# Tuning a minibinder against myoglobin

The target is myoglobin from Sauria, the oxygen-storing protein of muscle. The site is a largely hydrophobic cleft between its helices, rimmed by loops and charged side chains.

Target sequence: MGLSDEEWKKVVDIWGKVEPDLPSHGQEVIIRMFQNHPETQDRFAKFKNLKTLDEMKNSEDLKKHGTTVLTALGRILKQKGHHEAEIAPLAQTHANTHKIPIKYLEFICEVIVGVIAEKHSADFGADSQEAMRKALELFRNDMASRYKELGFQG

The starting binder, 63 residues long: PLARLYSVFFRMLQPLFFSHEIYQAQKASGPPDADLTEEEFWDRMWDELARELEEVIRELDAQ

The two are predicted to dock like this:
């Protein structure tokens, strides 16, 4: 239940259009995350007092945060689903600590697709959007399955 | 290095949900964090995560 080679090519191709402007994409992803889930903003002391869209857009630290997150995600996507062996030990480590709610992983994946679609509407058509959603869902679902597996055993 | 990449990515997300709890645990666990405000703590931790990401990417590119 993974992506075909053609689907992975679409993912990598569109990410190649994101990479030259990672700061702008990352900024928009973080802003949209905070707008739709204000409780996540309150968890960042550095960002919780940014009250307006203009304040968020002018925050260099917010832009660096988004850039760093998308840099890591891009490297994960370029593994083309070969991360399964690497995730199992990580999921085991997180099972007995604070887990990231799967719902929020789902939400940030949707925000990412939406931001790319807005910025690249001519190049990011329905097939490419579905391929990107599948890639992000593959990672999210594999992590969710590892959490459930560990929870059942523990 | 792939395991470190995934670890860094998930640790970047932890502040969204556990920022205060992580800060309080680190403050209680020892110096040098005992005198840091929560903002100062996360500024430092983010800088460390960003540096770790750069190291991991270099290792991946070298393979």
């Amino acid at each position: 239940m993974g992506l075909s080679d053609e689907e992975w090519k679409k993912v990598v191709d569109i990410w190649g259009k994101v990479e030259p402007d990672l700061p702008s994409h990352g900024q928009e992803v973080i802003i949209r995350m905070f707008q739709n889930h204000p409780e996540t903003q309150d968890r960042f002391a550095k960002f919780k007092n940014l009250k307006t869209l203009d304040e968020m857009k002018n925050s260099e630290d917010l832009k660096k945060h988004g850039t760093t997150v998308l840099t890591a995600l891009g490297r994960i996507l370029k593994q083309k689903g070969h991360h399964e062996a690497e995730i199992a030990p990580l999921a085991q480590t997180h099972a007995n600590t604070h887990k990231i709610p799967i719902k929020y992983l789902e939400f940030i994946c949707e925000v990412i697709v939406g931001v790319i679609a807005e910025k690249h509407s001519a190049d990011f058509g329905a097939d490419s959007q579905e391929a990107m959603r599948k890639a992000l869902e593959l990672f999210r679902n594999d992590m969710a399955s590892r959490y459930k597996e560990l929870g059942f055993q523990g | 290095p792939l395991a470190r990449l995934y670890s860094v990515f998930f640790r970047m997300l932890q502040p969204l949900f556990f920022s205060h709890e992580i800060y309080q645990a680190q403050k209680a666990s020892g110096p040098p964090d005992a005198d840091l405000t929560e903002e100062e703590f996360w500024d430092r931790m983010w800088d460390e995560l960003a540096r770790e990401l750069e190291e991991v990417i270099r290792e991946l590119d070298a393979q």

Every structure and binding effect here is computed, not measured.

## 1. I57A

The I57A candidate is predicted to engage the target less strongly than the starting design. Binder I57, in helix 3, rests against target R75, which alanine hardly reaches, and binder L60 loses that arginine too. Covering its long side chain probably takes some bulk.

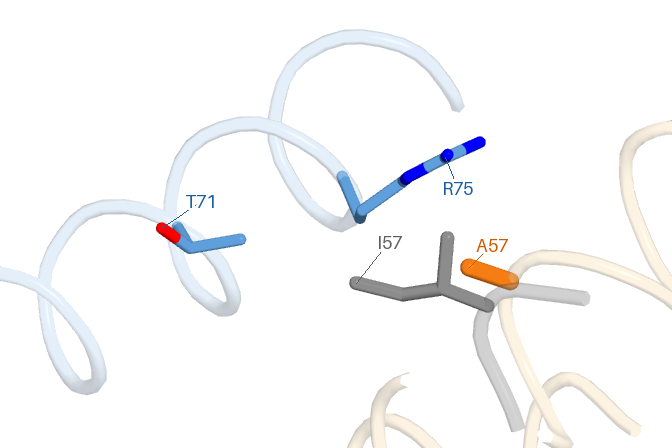
I57A beside target T71 and R75, with the old side chain gray, the new one orange and target residues blue. The close-ups each come from a single predicted structure, whose polar contacts are dashed; a bond that most other predictions lack is treated as absent in the text.

## 2. L2S and L16E

Engineered into the starting design, L2S and L16E loosen predicted binding. In helix 1, serine only grazes target Q79 and E86, where leucine packed, while glutamate trades contact with target F44 for a salt bridge to R43. Losing either leucine could be responsible.

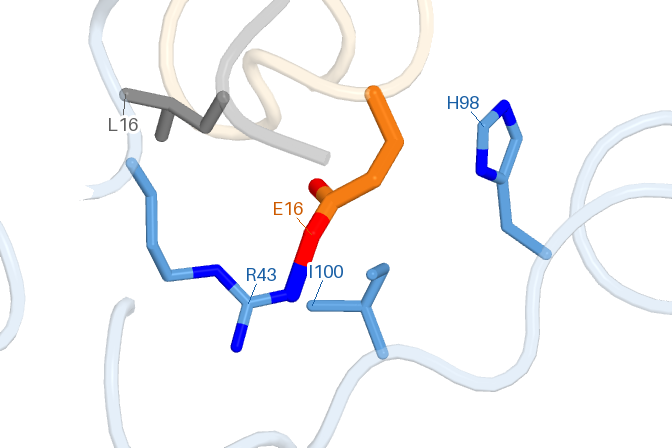
L16E with target R43, H98 and I100, the old binder overlaid on the new pose.

## 3. W42E

The binder with W42E should bind more avidly than the starting design, according to the model. Binder W42, in helix 3, has no stable contact. Glutamate lies against target F44 and A45 and hydrogen-bonds to the backbone of A45 and K46, suggesting that this loop suits a hydrogen-bond acceptor. The change is kept.

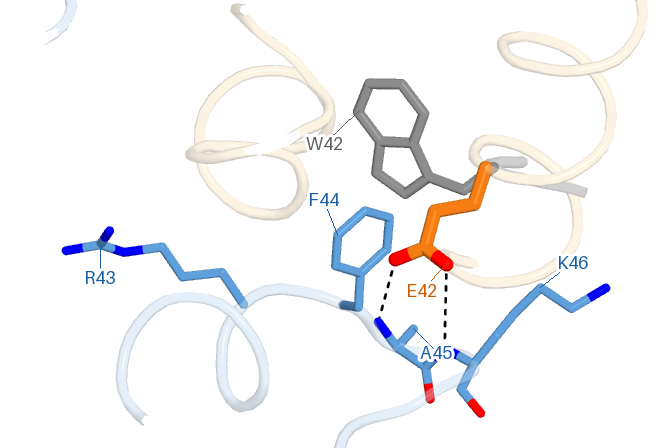
W42E alongside target R43, F44, A45 and K46.

## 4. Q14F and S19A

The candidate with Q14F and S19A is predicted to engage the target less strongly than the best design so far. Binder Q14, in helix 1, hydrogen-bonds to the backbone of target A95 and H98; phenylalanine can only lean on H94 and I100. In helix 2, alanine loses serine's contact with target F44. Either loss may matter.

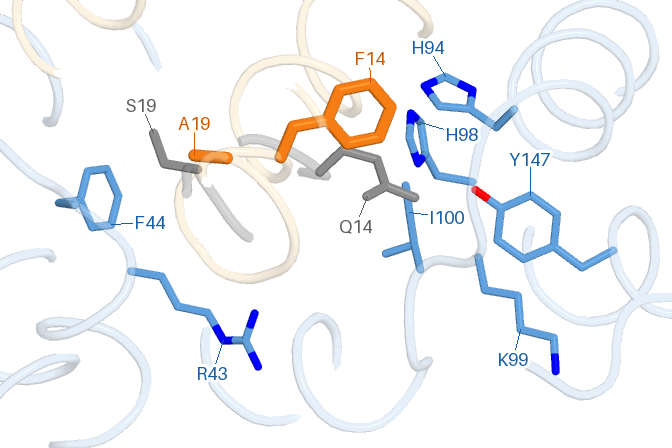
Q14F and S19A among target R43, F44, H94, H98 and I100.

## 5. S19P

Built into the best design so far, S19P tightens predicted binding. Proline retains target F44 and adds R43, while binder E42 gains packing against target K46. Its rigid ring may also steady the start of helix 2. S19P carries forward.

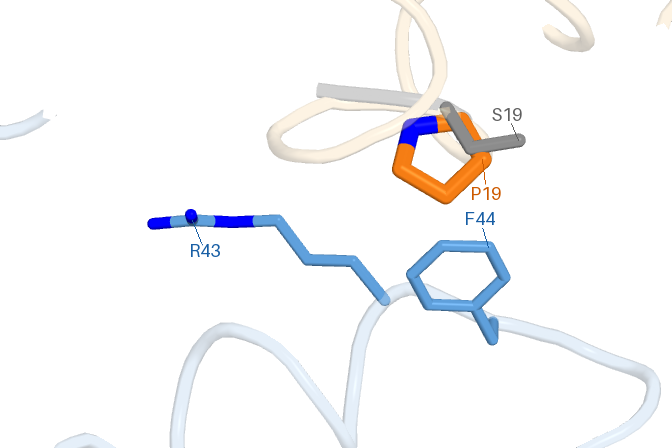
S19P next to target R43 and F44.

## 6. F18N

With F18N, the binder is expected to bind less avidly than the best design so far. F18, in the binder's loop after helix 1, touches target R43, P101 and Y104. Asparagine keeps only R43, probably being too small and polar to cover the two rings.

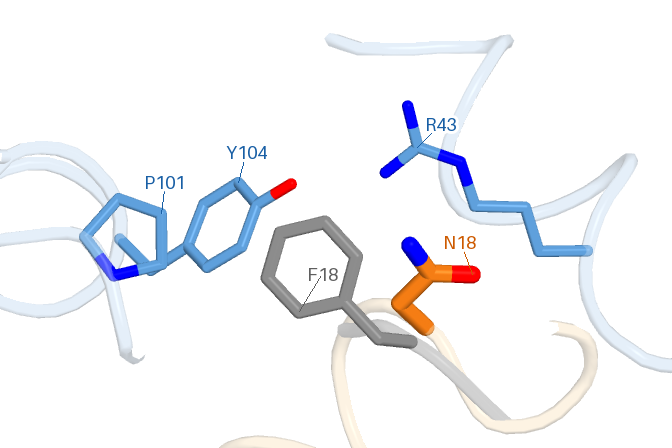
F18N with target R43, P101 and Y104.

## 7. P19A

The P19A candidate is predicted to engage the target far less strongly than the best design so far. Alanine keeps target F44 but loses R43, and binder F17 and F18 lose target I108 and Y104, respectively. That fits the idea that proline positions its aromatic neighbours.

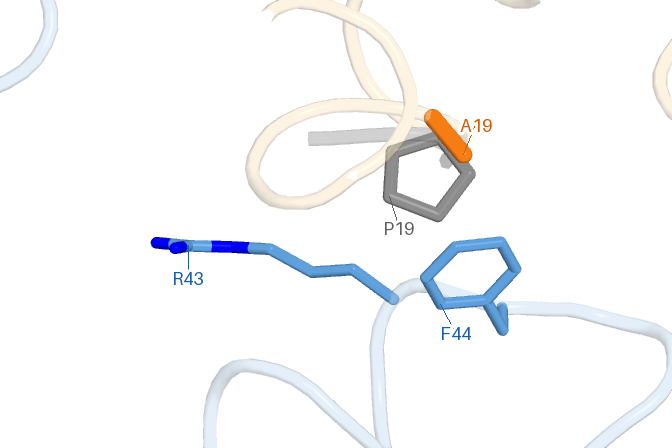
P19A beside target R43 and F44.

## 8. Q14E

Introduced into the best design so far, Q14E leaves predicted binding about the same. Similar in shape to glutamine, glutamate stays against target I100. It also hydrogen-bonds to target H98, for no evident net gain, and is not kept.

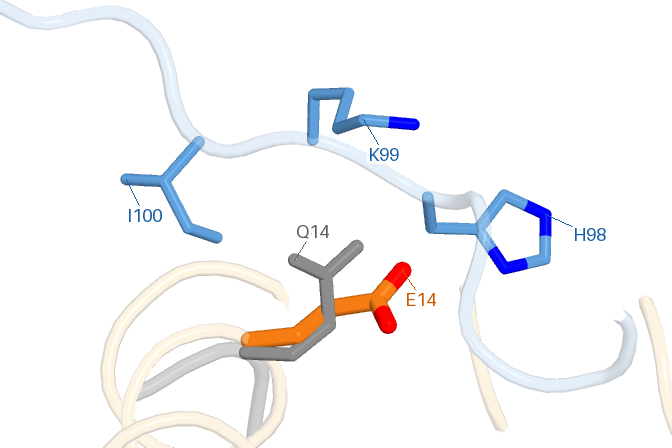
Q14E near target H98, K99 and I100.

## 9. A3E and Q26W

The binder with A3E and Q26W is expected to bind more avidly than the best design so far. In helix 1, alanine only brushes target E86, whereas the longer glutamate settles against I87. Binder position 26, in helix 2, has no lasting contact either way. The contacts point toward A3E, but neither change is tested alone. Both carry forward.

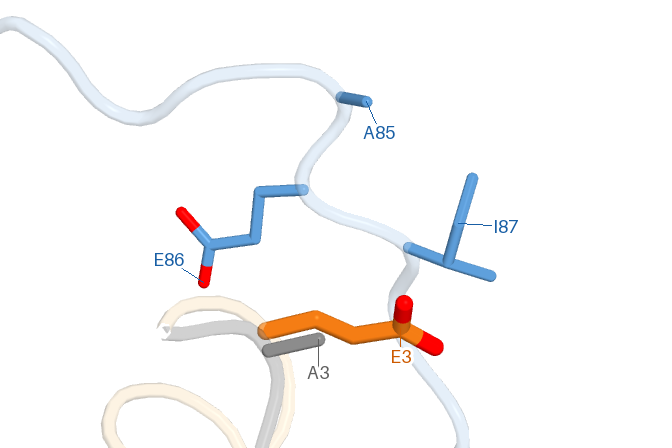
A3E with target A85, E86 and I87.

## 10. E38F

The E38F candidate is predicted to engage the target far less strongly than the best design so far. Both side chains touch target A45 from helix 3, but binder F17 and H20 lose their backbone hydrogen bonds to target R43. The damage may therefore be indirect.

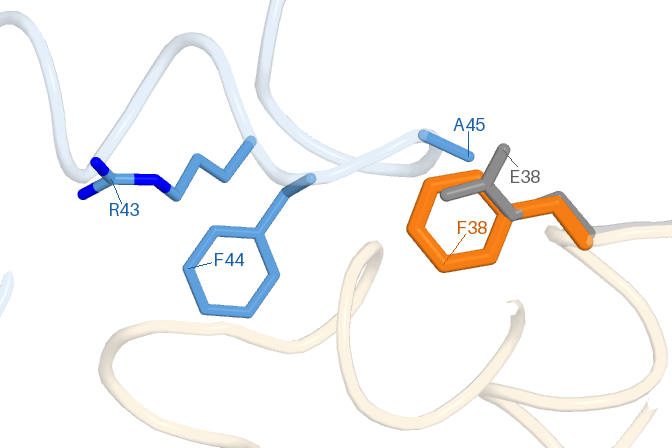
E38F beside target R43, F44 and A45.

## 11. F10R

Engineered into the best design so far, F10R roughly preserves predicted binding. From helix 1, arginine maintains contact with target L90, M143 and R146, adding I87, a hydrogen bond to the A88 backbone and a salt bridge to D142. Repulsion from target R146 may cancel those gains. F10 stays.

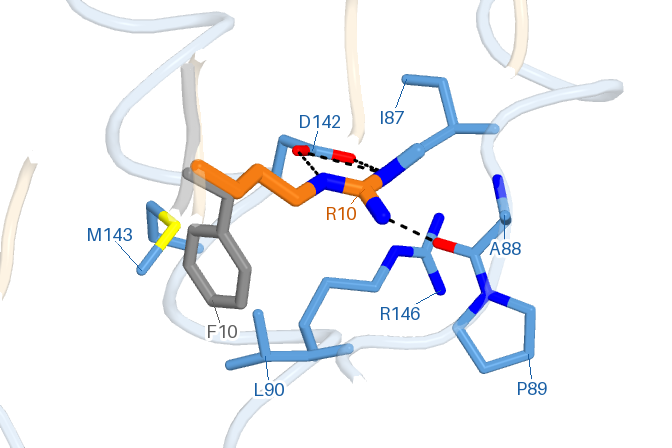
F10R among target A88, L90, D142, M143 and R146.

## 12. Y6I and I22T

With Y6I and I22T, the binder is expected to bind less avidly than the best design so far. In helix 1, isoleucine keeps target I76 and E86 and adds H83 and L90. In helix 2, threonine loses a faint contact with target A95. Binder H20 and E21 also let go of target R43, a plausible cost that cannot be assigned to either change.

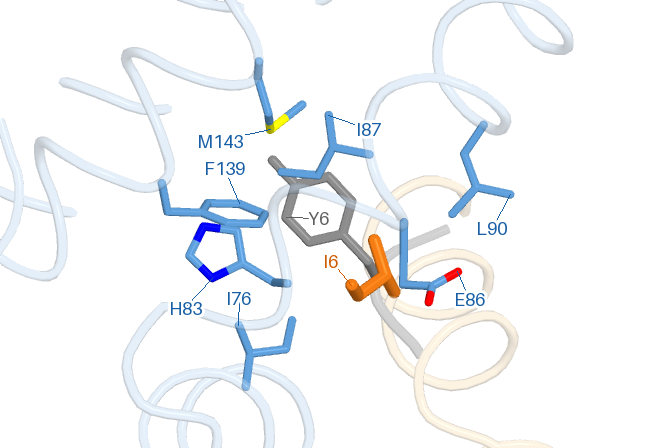
Y6I with target I76, H83, E86 and L90.

## 13. E42W

The E42W reversion is predicted to engage the target far less strongly than the best design so far. Tryptophan gives up all of glutamate's contacts with target F44, A45 and K46, supporting the inference that the hydrogen bonds to this loop's backbone matter.

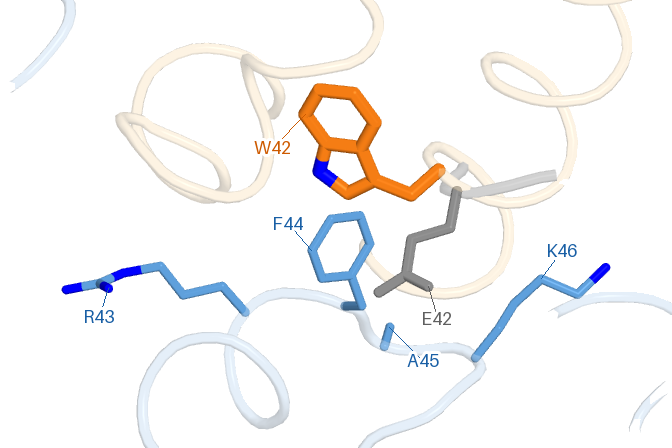
E42W alongside target R43, F44, A45 and K46.

## 14. A25L and E42I

Added to the best design so far, A25L and E42I greatly loosen predicted binding. Leucine, in helix 2, merely skims target T97. Isoleucine touches target R43 and F44, but its side chain cannot replace glutamate's hydrogen bonds. This echoes E42W, although A25L may contribute.

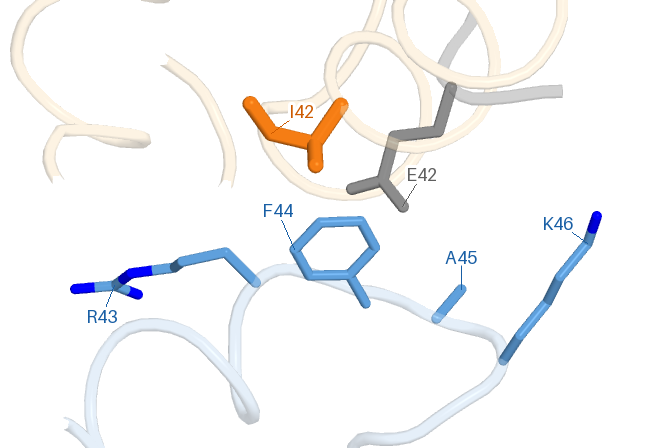
E42I near target R43, F44, A45 and K46.

## 15. L53F

The binder with L53F is expected to bind far less avidly than the best design so far. Binder L53, in helix 3, nestles against target T68, T71 and A72. Phenylalanine loses T68, and binder L60 comes off target R75, so the ring may fit poorly between the helices.

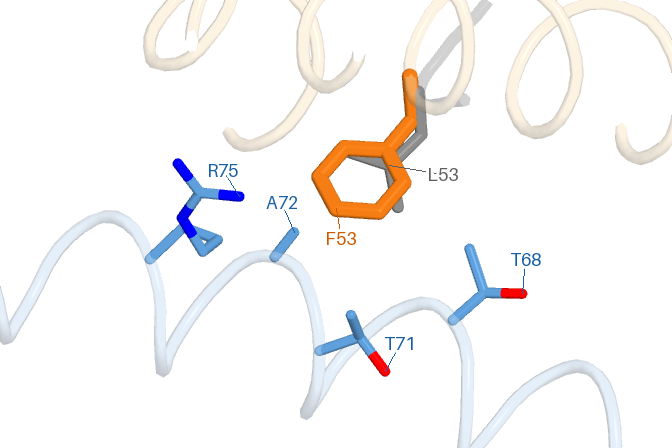
L53F with target T68, T71, A72 and R75.

## 16. L53N

The L53N candidate is predicted to engage the target far less strongly than the best design so far. Asparagine replaces leucine's packing with a hydrogen bond to the backbone of target T68, apparently a poor trade on this methyl-rich surface.

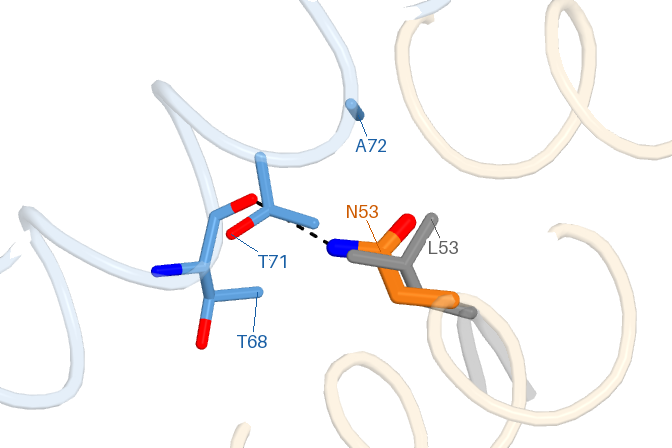
L53N beside target T68, T71 and A72.

## 17. W46S

Built into the best design so far, W46S leaves predicted binding about level. In helix 3, tryptophan's contacts with target H65 and V69 give way to a hydrogen bond to target K46. The binder also shifts, giving its F9 different partners, which may compensate. W46 stays.

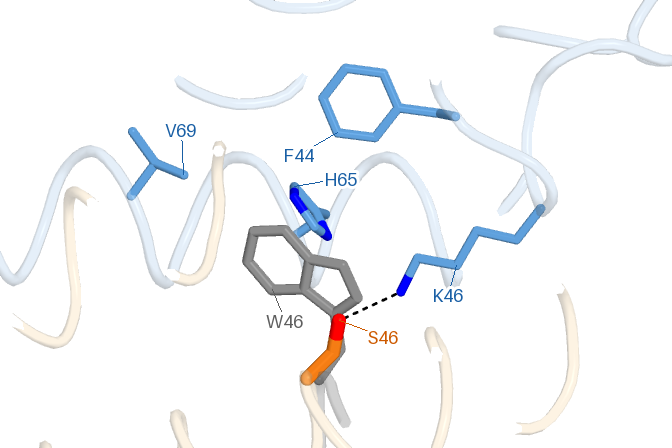
W46S among target F44, K46, H65 and V69.

## 18. R11K and E38T

With R11K and E38T, the binder is expected to bind far less avidly than the best design so far. Lysine, in helix 1, loses only a marginal contact with target L90, and threonine still touches target A45, which explains little. However, the binder moves, pulling its F9 off target A72 and I76 and its F10 off target L90. A similar shift is tolerated with W46S, so the cause remains unclear.

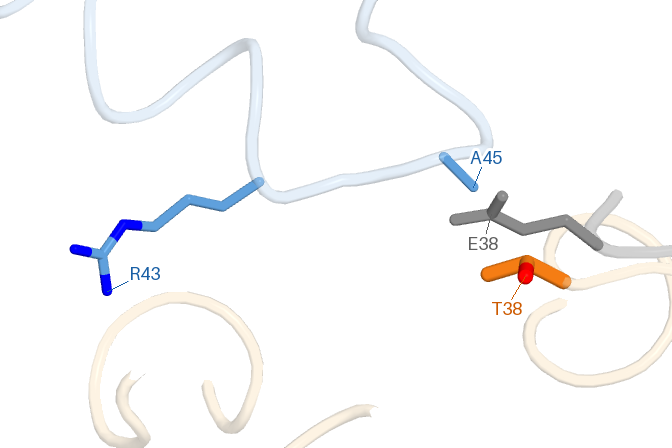
E38T next to target R43 and A45.

## 19. L53R

The L53R candidate is predicted to engage the target far less strongly than the best design so far. Arginine still reaches target T68, T71 and A72, but binder E42 loses much of its hold on the target loop. Together with L53F and L53N, this suggests a need for a compact, nonpolar side chain.

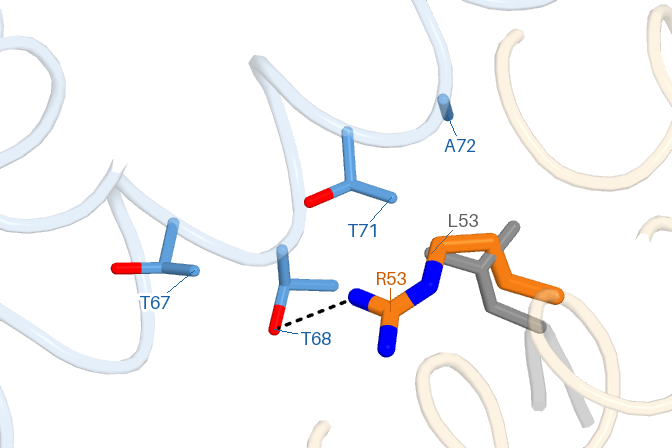
L53R with target T67, T68, T71 and A72.

## What this target wants

The best design overall is candidate 9, carrying A3E, S19P, Q26W and W42E. It is predicted to bind far better than the start, with a confidently modelled interface.

Final sequence: PLERLYSVFFRMLQPLFFPHEIYQAWKASGPPDADLTEEEFEDRMWDELARELEEVIRELDAQ

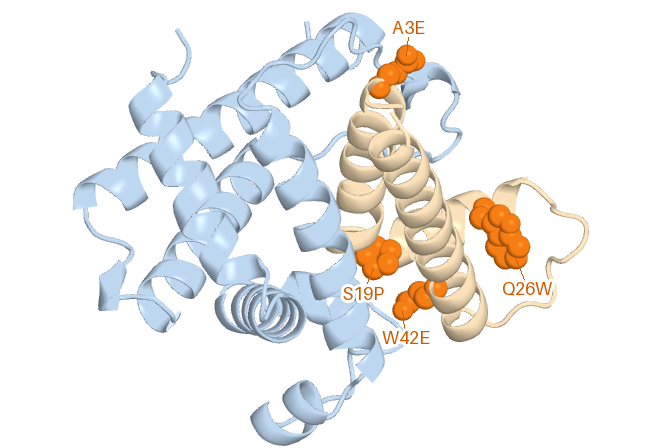
The final complex, with the target pale blue, the binder pale orange and side chains that differ from the start as orange spheres.

The predictions favor a hydrophobic binder face in the cleft, including F9, M12, L13 and F17, with aromatic F18 over target P101 and Y104. Along helix 3, they favor leucine at 53 and isoleucine over alanine at 57. At the target's R43 to K46 stretch, they favor binder P19 for shape and E42 for hydrogen bonds to the backbone. Binder E3 and W26 are supported only as a pair.

The binder tolerates F10R, Q14E and W46S without predicted gain. The changes to avoid, by these predictions, are hydrophobic residues at 42, phenylalanine at 38, alanine at 19, asparagine at 18, and aromatic, polar or charged replacements for L53.